Substitutions in a minibinder against a Turicibacter conserved domain protein

The target is a conserved domain protein from Turicibacter, possibly a single domain of it.

Target sequence: MGWKCLKQVLIMMMIILLTGCGSSREPIKSAVSSALIGVQNYDERTVEKYFGVNILDPNTFLDAKITNDIPFDRMMPQVVERFNFRILDVEDEGDCAIVYTEMTNVDMDKVMPLFYIEIFNRLFSNATLYEEGHPNQEELNEAYHQIMTYLIHSEEREMMTTTVEVHLIYEKDSWKIVLDEAVLNGIYGGLLTFFDEDEGV

The site is largely helical, with aromatic and aliphatic side chains alongside several acidic ones. The binder has 76 residues in three helices.

Starting binder sequence: SEEARAAYLARLLRGYIKAAKKNEENSEVLDMSAEEFEEFAREALRKYGVDDEDLIDDVVEALADYNAEVIEERDQ

Folding the sequences together gives this model.
């Protein structure tokens, strides 16, 4: 073992250490960013892959009474249109991880009151929504869509930013997100918070 | 059905009342007397095609109770 052989062994050991140094955190960060980019791109397959359920389908997190009345499935593209995120830090705990993620979207807890006010005002003021003592459902659904689009696109809409602890588990050769209310509210700008107060009676 | 229409409007009115708590510019429903609110709710149900007076009475009572709870929460 000459000096040149020892130098080559040390260089190879250094390369091995450098190549292994960041690999455990990159797949964890990549799983979170891929999932959240999937939300931004409205990519239902990618979203379902990482969350285990299609969270772009409002029936996965809203009461059926709400989704039967209001066509949230048609409005979800607008709800996520302005969603953004920034990964802050990663805690790797072996088969579990936490990714601290800053999530920003339109403050939907402030939009939803305006949405209900506008729907109700249109029902009372627009005779074309009534035929033979009941609303025309197609025109009503179009009104819902128009109102939501208008409210979200207003330049005066407040944005909500939260730091969310995104919990992951390693399962069957990939990292999966453990879905909870904090993740959903972070993505959807507090939308679930508005509906959580429905059972006051 | 008439019951379905009444249930739908009741859910919209609860959302409207909840919205009024969170938006002072559109909170006039929370300033109504109990009698004013009940007449408002009856008028809304009838305009939406609910004609069954027993059904209207039941829905209005539930909505009035909810509105009173929201007013109490605002006033504390």
């Amino acid at each position: 073992m000459g000096w040149k052989c020892l130098k080559q062994v040390l260089i190879m050991m250094m390369i091995i250490l450098l190549t292994g140094c960041g690999s455990s955190r990159e797949p964890i960060k990549s799983a979170v960013s891929s999932a959240l980019i999937g939300v931004q791109n409205y990519d239902e397959r990618t979203v379902e892959k990482y969350f285990g359920v299609n969270i772009l389908d409002p029936n996965t997190f809203l009461d059926a009474k709400i989704t039967n009345d209001i066509p949230f499935d048609r409005m979800m593209p607008q709800v996520v249109e302005r969603f953004n995120f920034r990964i802050l830090d990663v805690e790797d705990e072996g088969d579990c991880a936490i990714v601290y993620t800053e999530m920003t979207n339109v403050d939907m807890d402030k939009v939803m009151p305006l949405f209900y006010i506008e729907i109700f005002n249109r029902l009372f003021s627009n005779a074309t929504l009534y035929e033979e003592g009941h609303p025309n459902q197609e025109e009503l659904n179009e009104a819902y869509h128009q109102i939501m689009t208008y409210l979200i696109h207003s330049e005066e809409r407040e944005m909500m930013t939260t730091t969310v602890e995104v919990h992951l588990i390693y399962e069957k050769d990939s990292w999966k997100i453990v879905l909870d209310e904090a993740v959903l509210n972070g993505i959807y700008g507090g939308l679930l918070t508005f509906f959580d107060e429905d059972e006051g009676v | 059905s008439e019951e379905a229409r009444a249930a739908y409007l009741a859910r919209l009115l609860r959302g409207y009342i909840k919205a009024a708590k969170k938006n002072e510019e559109n909170s006039e429903v929370l300033d109504m007397s109990a009698e004013e609110f009940e007449e408002f709710a009856r008028e809304a149900l009838r305009k939406y095609g609910v004609d069954d007076e027993d059904l209207i009475d039941d829905v209005v009572e539930a909505l009035a109770d909810y509105n009173a709870e929201v007013i109490e929460e605002r006033d504390q």

Initially, binder helix 1 lies along target Pro113, Tyr116, Ile117 and Phe120 and forms salt bridges to Asp69, Asp109 and Asp198. Helix 2 meets the target around Phe124, Tyr130 and Pro135. All structures here are computed, so every effect on binding is a prediction, not a measurement. Each mutant is made from and compared with the template, the best design so far.

1. Changing arginine 14 to methionine in helix 1 leaves predicted binding about the same. Arginine rests against target Val201, while methionine only grazes it, so neither that contact nor the charge seems important. The template stays.

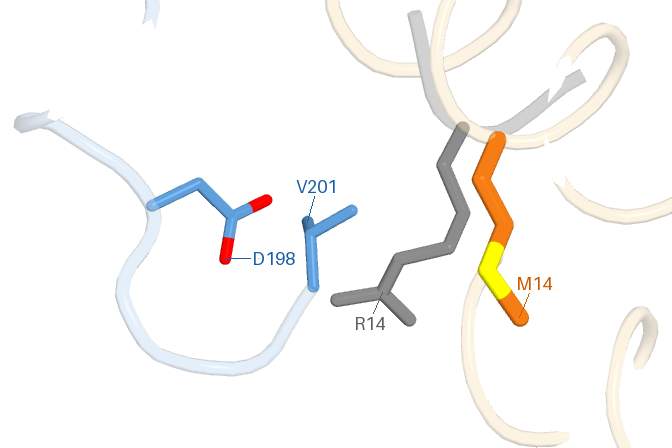
Arginine 14 to methionine near target Asp198 and Val201, with the old side chain gray, the new one orange and target residues blue. Each close-up shows one of several predicted models, with close polar atoms joined by dashes; the text counts only contacts that most of the models share.

2. This mutant combines leucine 9 to proline, leucine 12 to tyrosine and tyrosine 16 to leucine in helix 1 with glutamate 69 to asparagine in helix 3. It is predicted to bind far more weakly and has no reliable placement. In the template, Leu12 contacts target Tyr116, Ile119 and Leu123, and Tyr16 contacts target Ile117 and Phe120. Disturbed packing or a helix-breaking proline could be responsible.

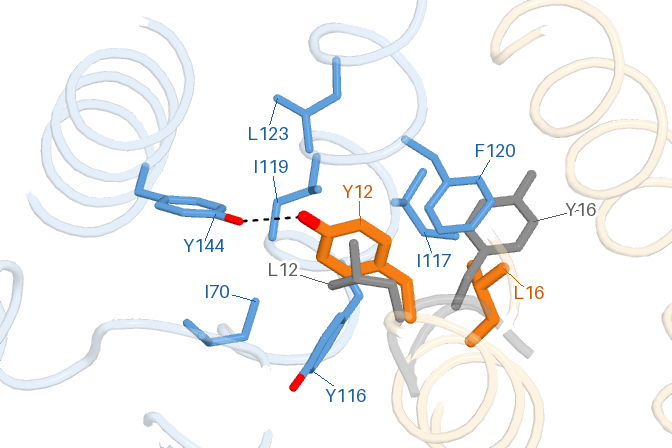
Leucine 12 to tyrosine and tyrosine 16 to leucine, with target Tyr116, Ile117 and Phe120.

3. With tyrosine 16 to phenylalanine alone, the binder is predicted to bind far more weakly. Tyr16 lies against target Ile117 and Phe120, and the mutant cannot be placed with confidence. The missing hydroxyl appears to matter, although the contacts do not show why.

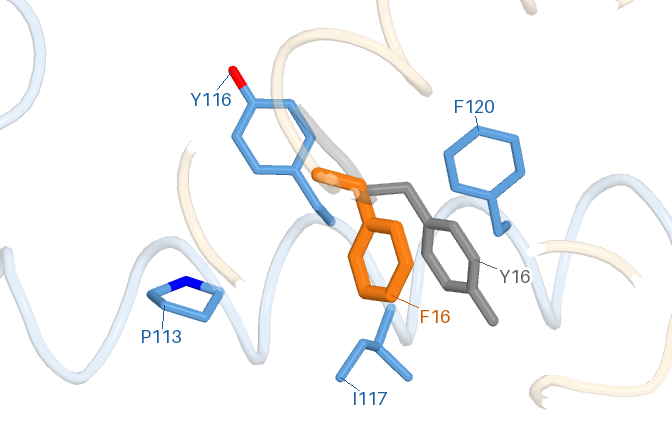
Tyrosine 16 to phenylalanine beside target Ile117 and Phe120.

4. Glycine 15 to tyrosine, in helix 1, gives a mutant predicted to bind far more tightly. Glycine scarcely reaches target Tyr116, whereas tyrosine packs against target Tyr116, Phe194 and Phe195, probably filling a gap among these aromatic rings. Binder Arg11 also gains contact with target Lys65. This becomes the template.

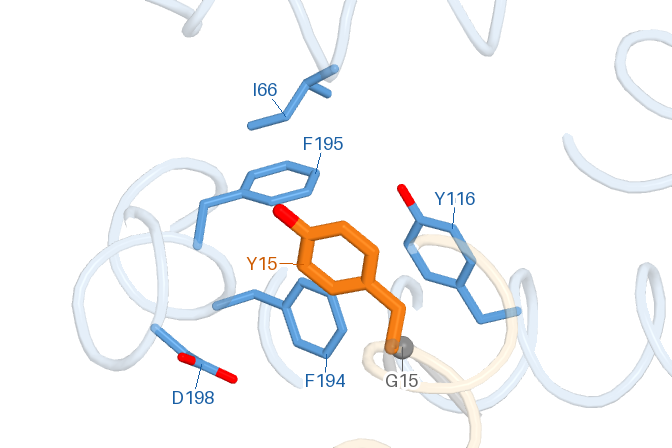
Glycine 15 to tyrosine among target Tyr116, Phe194 and Phe195.

5. Alanine 19 to leucine in helix 1 and phenylalanine 40 to leucine in helix 2 together make predicted binding far weaker, with no dependable bound structure. Ala19 sits against target Pro113 and Ile117, where leucine may be too bulky. Losing the Phe40 ring, which meets target Phe120, could also contribute.

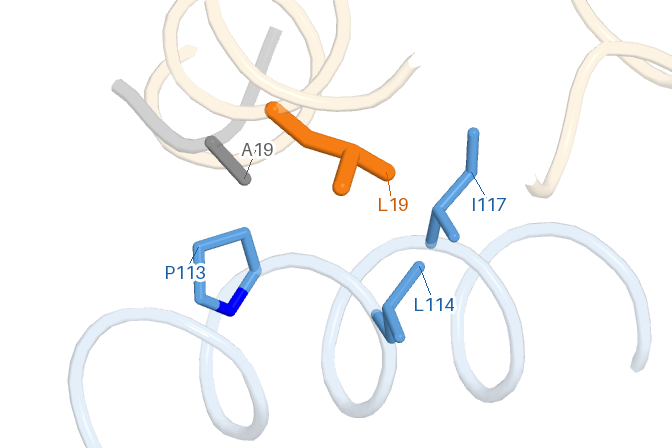
Alanine 19 to leucine by target Pro113, Leu114 and Ile117.

6. The mutant pairing tyrosine 15 to glycine with alanine 44 to valine, in helix 2, is predicted to bind far more weakly. The aromatic packing at position 15 disappears, and Val44 only brushes target Phe124, where alanine was in close contact. The binder shifts, gaining a salt bridge from Lys22 to target Glu197 but losing contacts with target Lys65 and Ile119. Given mutant 4, the reversion probably explains much of the loss.

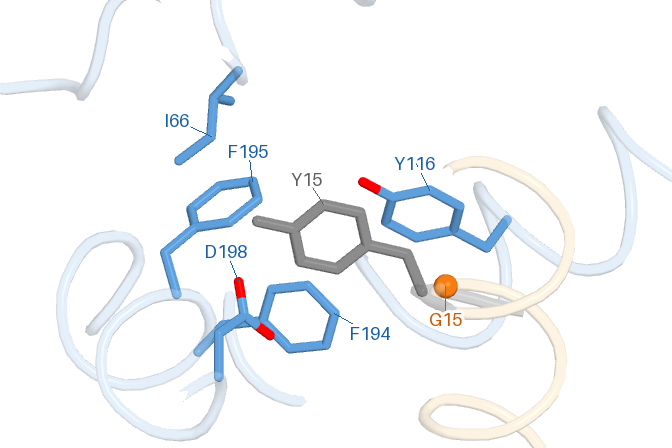
Tyrosine 15 to glycine, with target Tyr116, Phe194 and Phe195.

7. Arginine 5 to proline and leucine 12 to glutamate, both in helix 1, greatly weaken predicted binding and leave the binder's position uncertain. Arg5 only skims target His134, but proline may distort the helix. Glutamate would put a charge where Leu12 meets target Tyr116 and Ile119.

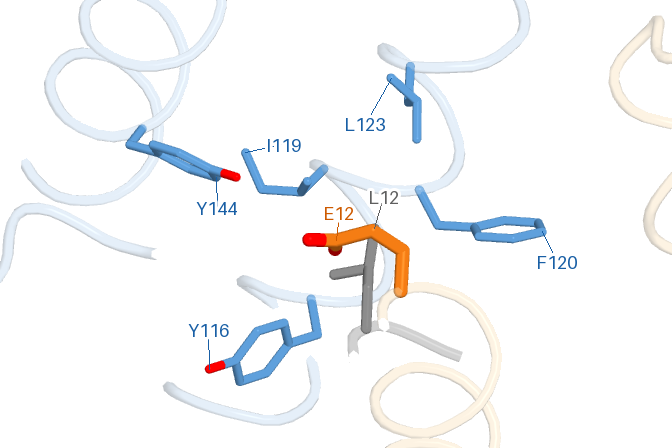
Leucine 12 to glutamate near target Tyr116, Ile119 and Leu123.

8. With lysine 22 to arginine in helix 1 and lysine 47 to tyrosine in helix 2, predicted binding is essentially unchanged. Arg22 keeps the salt bridge to target Asp109 and adds a hydrogen bond to its backbone. Tyr47 still touches target Phe124 but loses the backbone hydrogen bond there, and trades target Tyr130 for His134. These changes may be minor or may cancel. Neither substitution is kept.

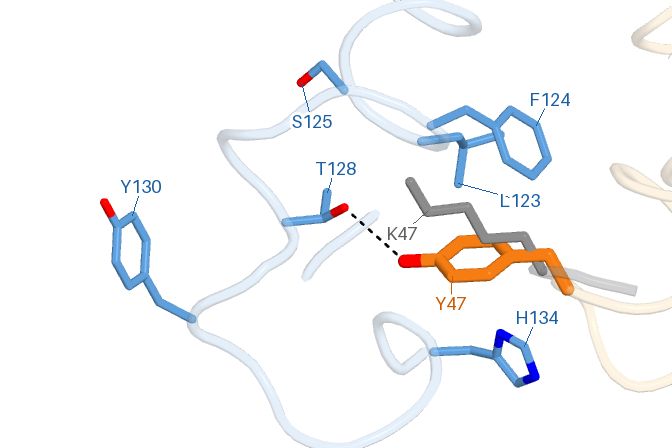
Lysine 47 to tyrosine beside target Phe124, Tyr130 and His134.

9. Arginine 11 to lysine, tyrosine 15 to valine, lysine 22 to leucine and lysine 47 to alanine yield a mutant predicted to bind far more weakly. No trustworthy complex emerges. Among other losses, it lacks the ring at position 15 and the charge that pairs with target Asp109. Lysine may also replace Arg11 poorly against target Lys65 and Asp69.

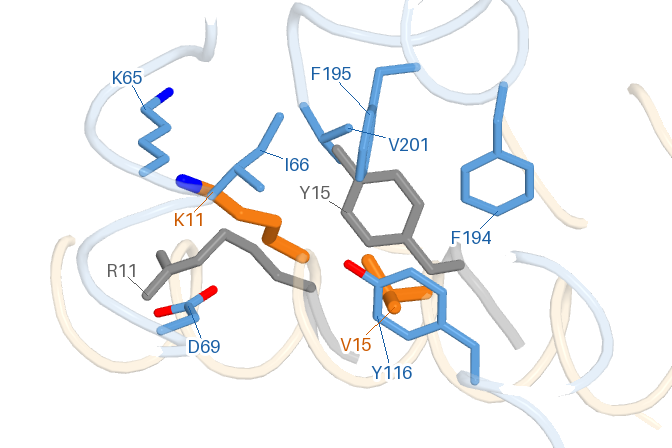
Tyrosine 15 to valine and arginine 11 to lysine, overlaid on the template's pose near target Asp69, Tyr116 and Phe194.

10. For leucine 9 to proline, arginine 14 to glutamine, alanine 19 to leucine and alanine 44 to leucine, the prediction is far weaker binding, without a reliable placement. Leu9 and Ala44 both touch target Phe124 in the template, while Arg14 has no lasting contact. A kinked helix or crowding at the alanine positions is plausible.

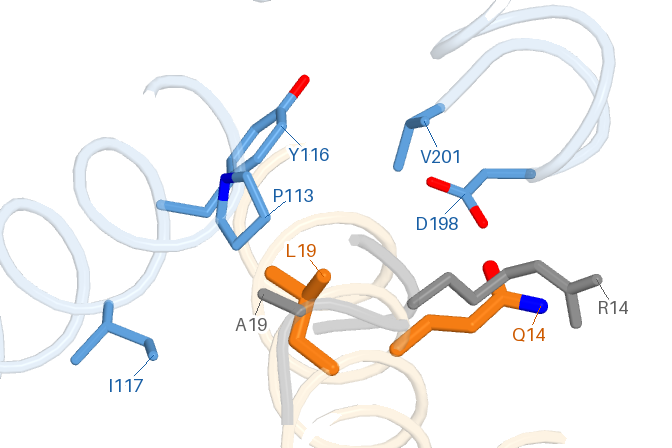
Alanine 19 to leucine and arginine 14 to glutamine, with target Pro113, Ile117 and Val201.

11. Helix 1 takes arginine 5 to tryptophan, tyrosine 8 to serine, tyrosine 15 to methionine and tyrosine 16 to lysine. The mutant is predicted to bind far more weakly. Trp5 reaches target Pro135, Ser8 hydrogen-bonds to target Asp69 in place of Tyr144, and Met15 keeps the tyrosine's partners. Lys16 loses target Ile117, and mutant 3 makes this position a likely contributor.

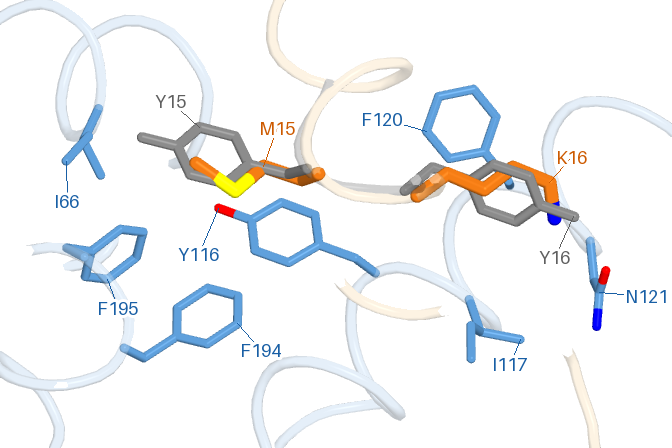
Tyrosine 15 to methionine and tyrosine 16 to lysine near target Tyr116, Ile117, Phe120 and Phe194.

12. Carrying tyrosine 8 to arginine and lysine 47 to glutamine, the binder is predicted to bind more tightly. Arg8 gives up the hydrogen bond to target Tyr144 for a salt bridge with target Asp69 and a hydrogen bond to the neighboring Asn68 backbone. Gln47 retains only its packing against target Phe124. The new charge pair may explain the gain, though it is not tested alone. Both substitutions enter the template.

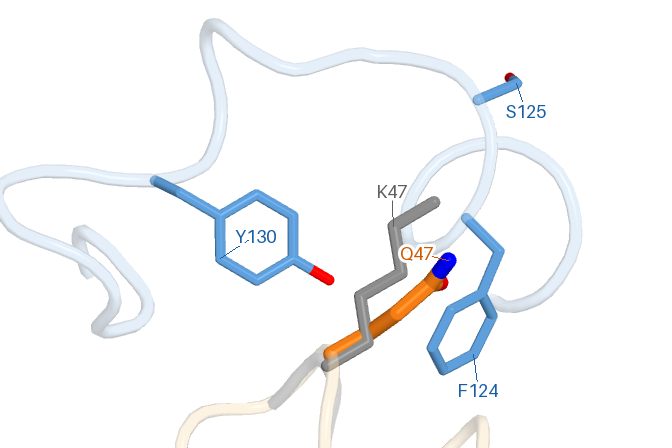
Lysine 47 to glutamine by target Phe124, Ser125 and Tyr130.

13. Arginine 8 to isoleucine, leucine 13 to alanine, lysine 18 to histidine and alanine 44 to leucine make predicted binding far weaker. The bound arrangement is uncertain. Isoleucine cannot keep the salt bridge to target Asp69, and histidine may not reach the target Phe194 backbone as Lys18 does. Leu13 and Ala44 both meet target Phe120, so resizing them may spoil that fit.

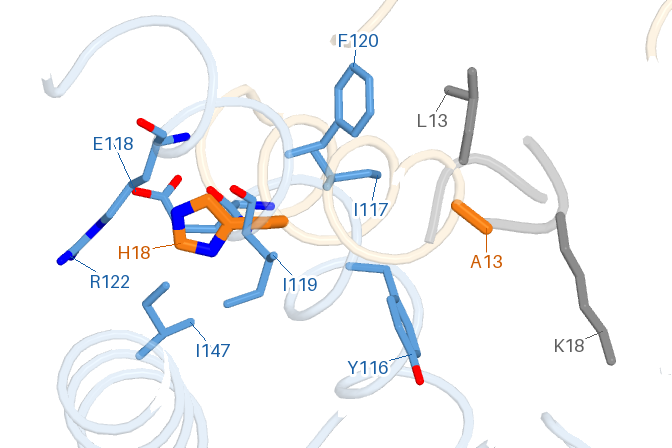
Lysine 18 to histidine and leucine 13 to alanine, overlaid on the template's pose with target Tyr116, Ile117 and Phe120.

14. The mutant with arginine 8 to lysine and tyrosine 48 to serine is predicted to bind more weakly. Lys8 touches target Asp69 but forms neither the salt bridge nor the hydrogen bond. In helix 2, the small Ser48 loses tyrosine's packing against target Leu123 and Pro135. Either loss could matter.

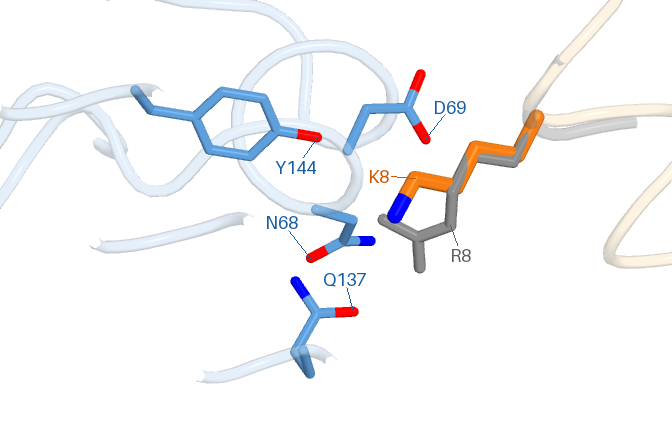
Arginine 8 to lysine near target Asn68 and Asp69.

15. This mutant combines arginine 8 to glutamine and lysine 21 to tyrosine in helix 1, glutamate 24 to proline in the following loop, and glutamate 73 to leucine in helix 3. It is predicted to bind more tightly. Gln8 leaves target Asn68 and Asp69 to hydrogen-bond with Gln137. Tyr21 and Leu73, at previously unengaged positions, both meet target Val201, and binder Lys18 adds hydrogen bonds to the backbone of target Asp196 and Val201. Pro24 makes no steady contact. Nonpolar cover for Val201 may help, but no substitution is isolated. All are carried forward.

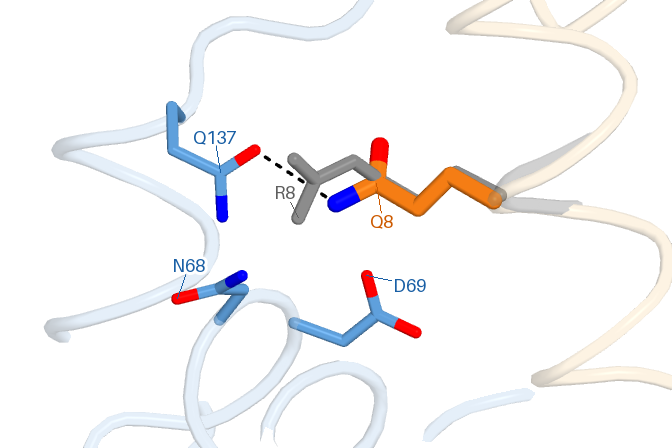
Arginine 8 to glutamine, with target Asn68, Asp69 and Gln137.

16. Glutamine 8 to arginine, tyrosine 15 to tryptophan, phenylalanine 40 to valine and tyrosine 48 to aspartate give far weaker predicted binding and no credible placement. Tryptophan may overfill the space among target Ile66, Tyr116, Phe194 and Phe195. Val40 removes a ring from target Phe124, and Asp48 would bring charge to the nonpolar target Leu123 and Pro135.

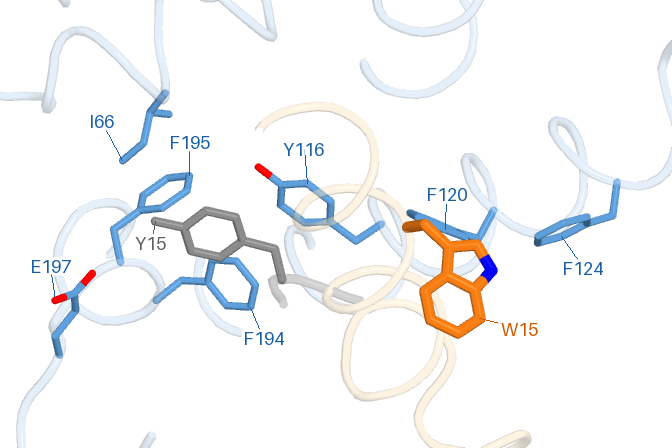
Tyrosine 15 to tryptophan, overlaid on the template's pose among target Ile66, Tyr116, Phe194 and Phe195.

Mutant 15 is the best design overall, with a confidently modeled interface, and is predicted to bind far more tightly than the start. Its new residues are Gln8, Tyr15, Tyr21, Pro24, Gln47 and Leu73.

Final binder sequence: SEEARAAQLARLLRYYIKAAYKNPENSEVLDMSAEEFEEFAREALRQYGVDDEDLIDDVVEALADYNAEVIELRDQ

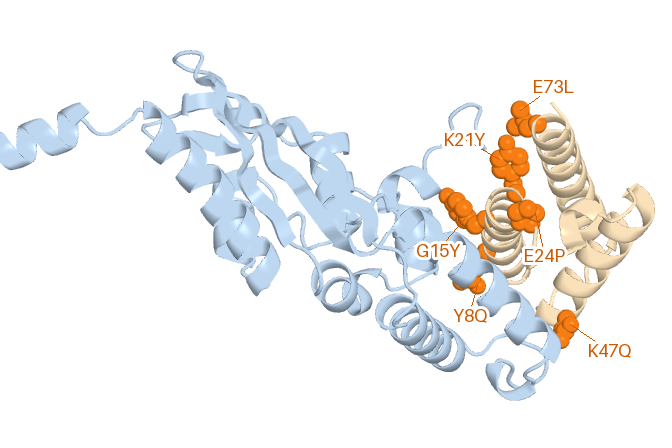
The final complex, with the target pale blue, the binder pale orange and side chains that differ from the start as orange spheres.

The predictions favor an interface centered on helix 1. The clearest evidence supports binder Tyr15, among target Tyr116, Phe194 and Phe195, and binder Tyr16, against target Ile117 and Phe120, where even phenylalanine falls far short. Binder Leu13, Phe40 and Tyr48 extend the nonpolar surface, with small alanines at 19 and 44.

Around this center, the favored design pairs binder Arg11 and Lys22 with target Asp69 and Asp109, hydrogen-bonds through Gln8, Lys18 and Gln47, and covers target Val201 with Tyr21 and Leu73. Combined mutants suggest, less firmly, avoiding proline within helix 1, bulk at 19 and 44, acidic residues at 12 and 48, and smaller side chains in place of the interface's aromatic rings.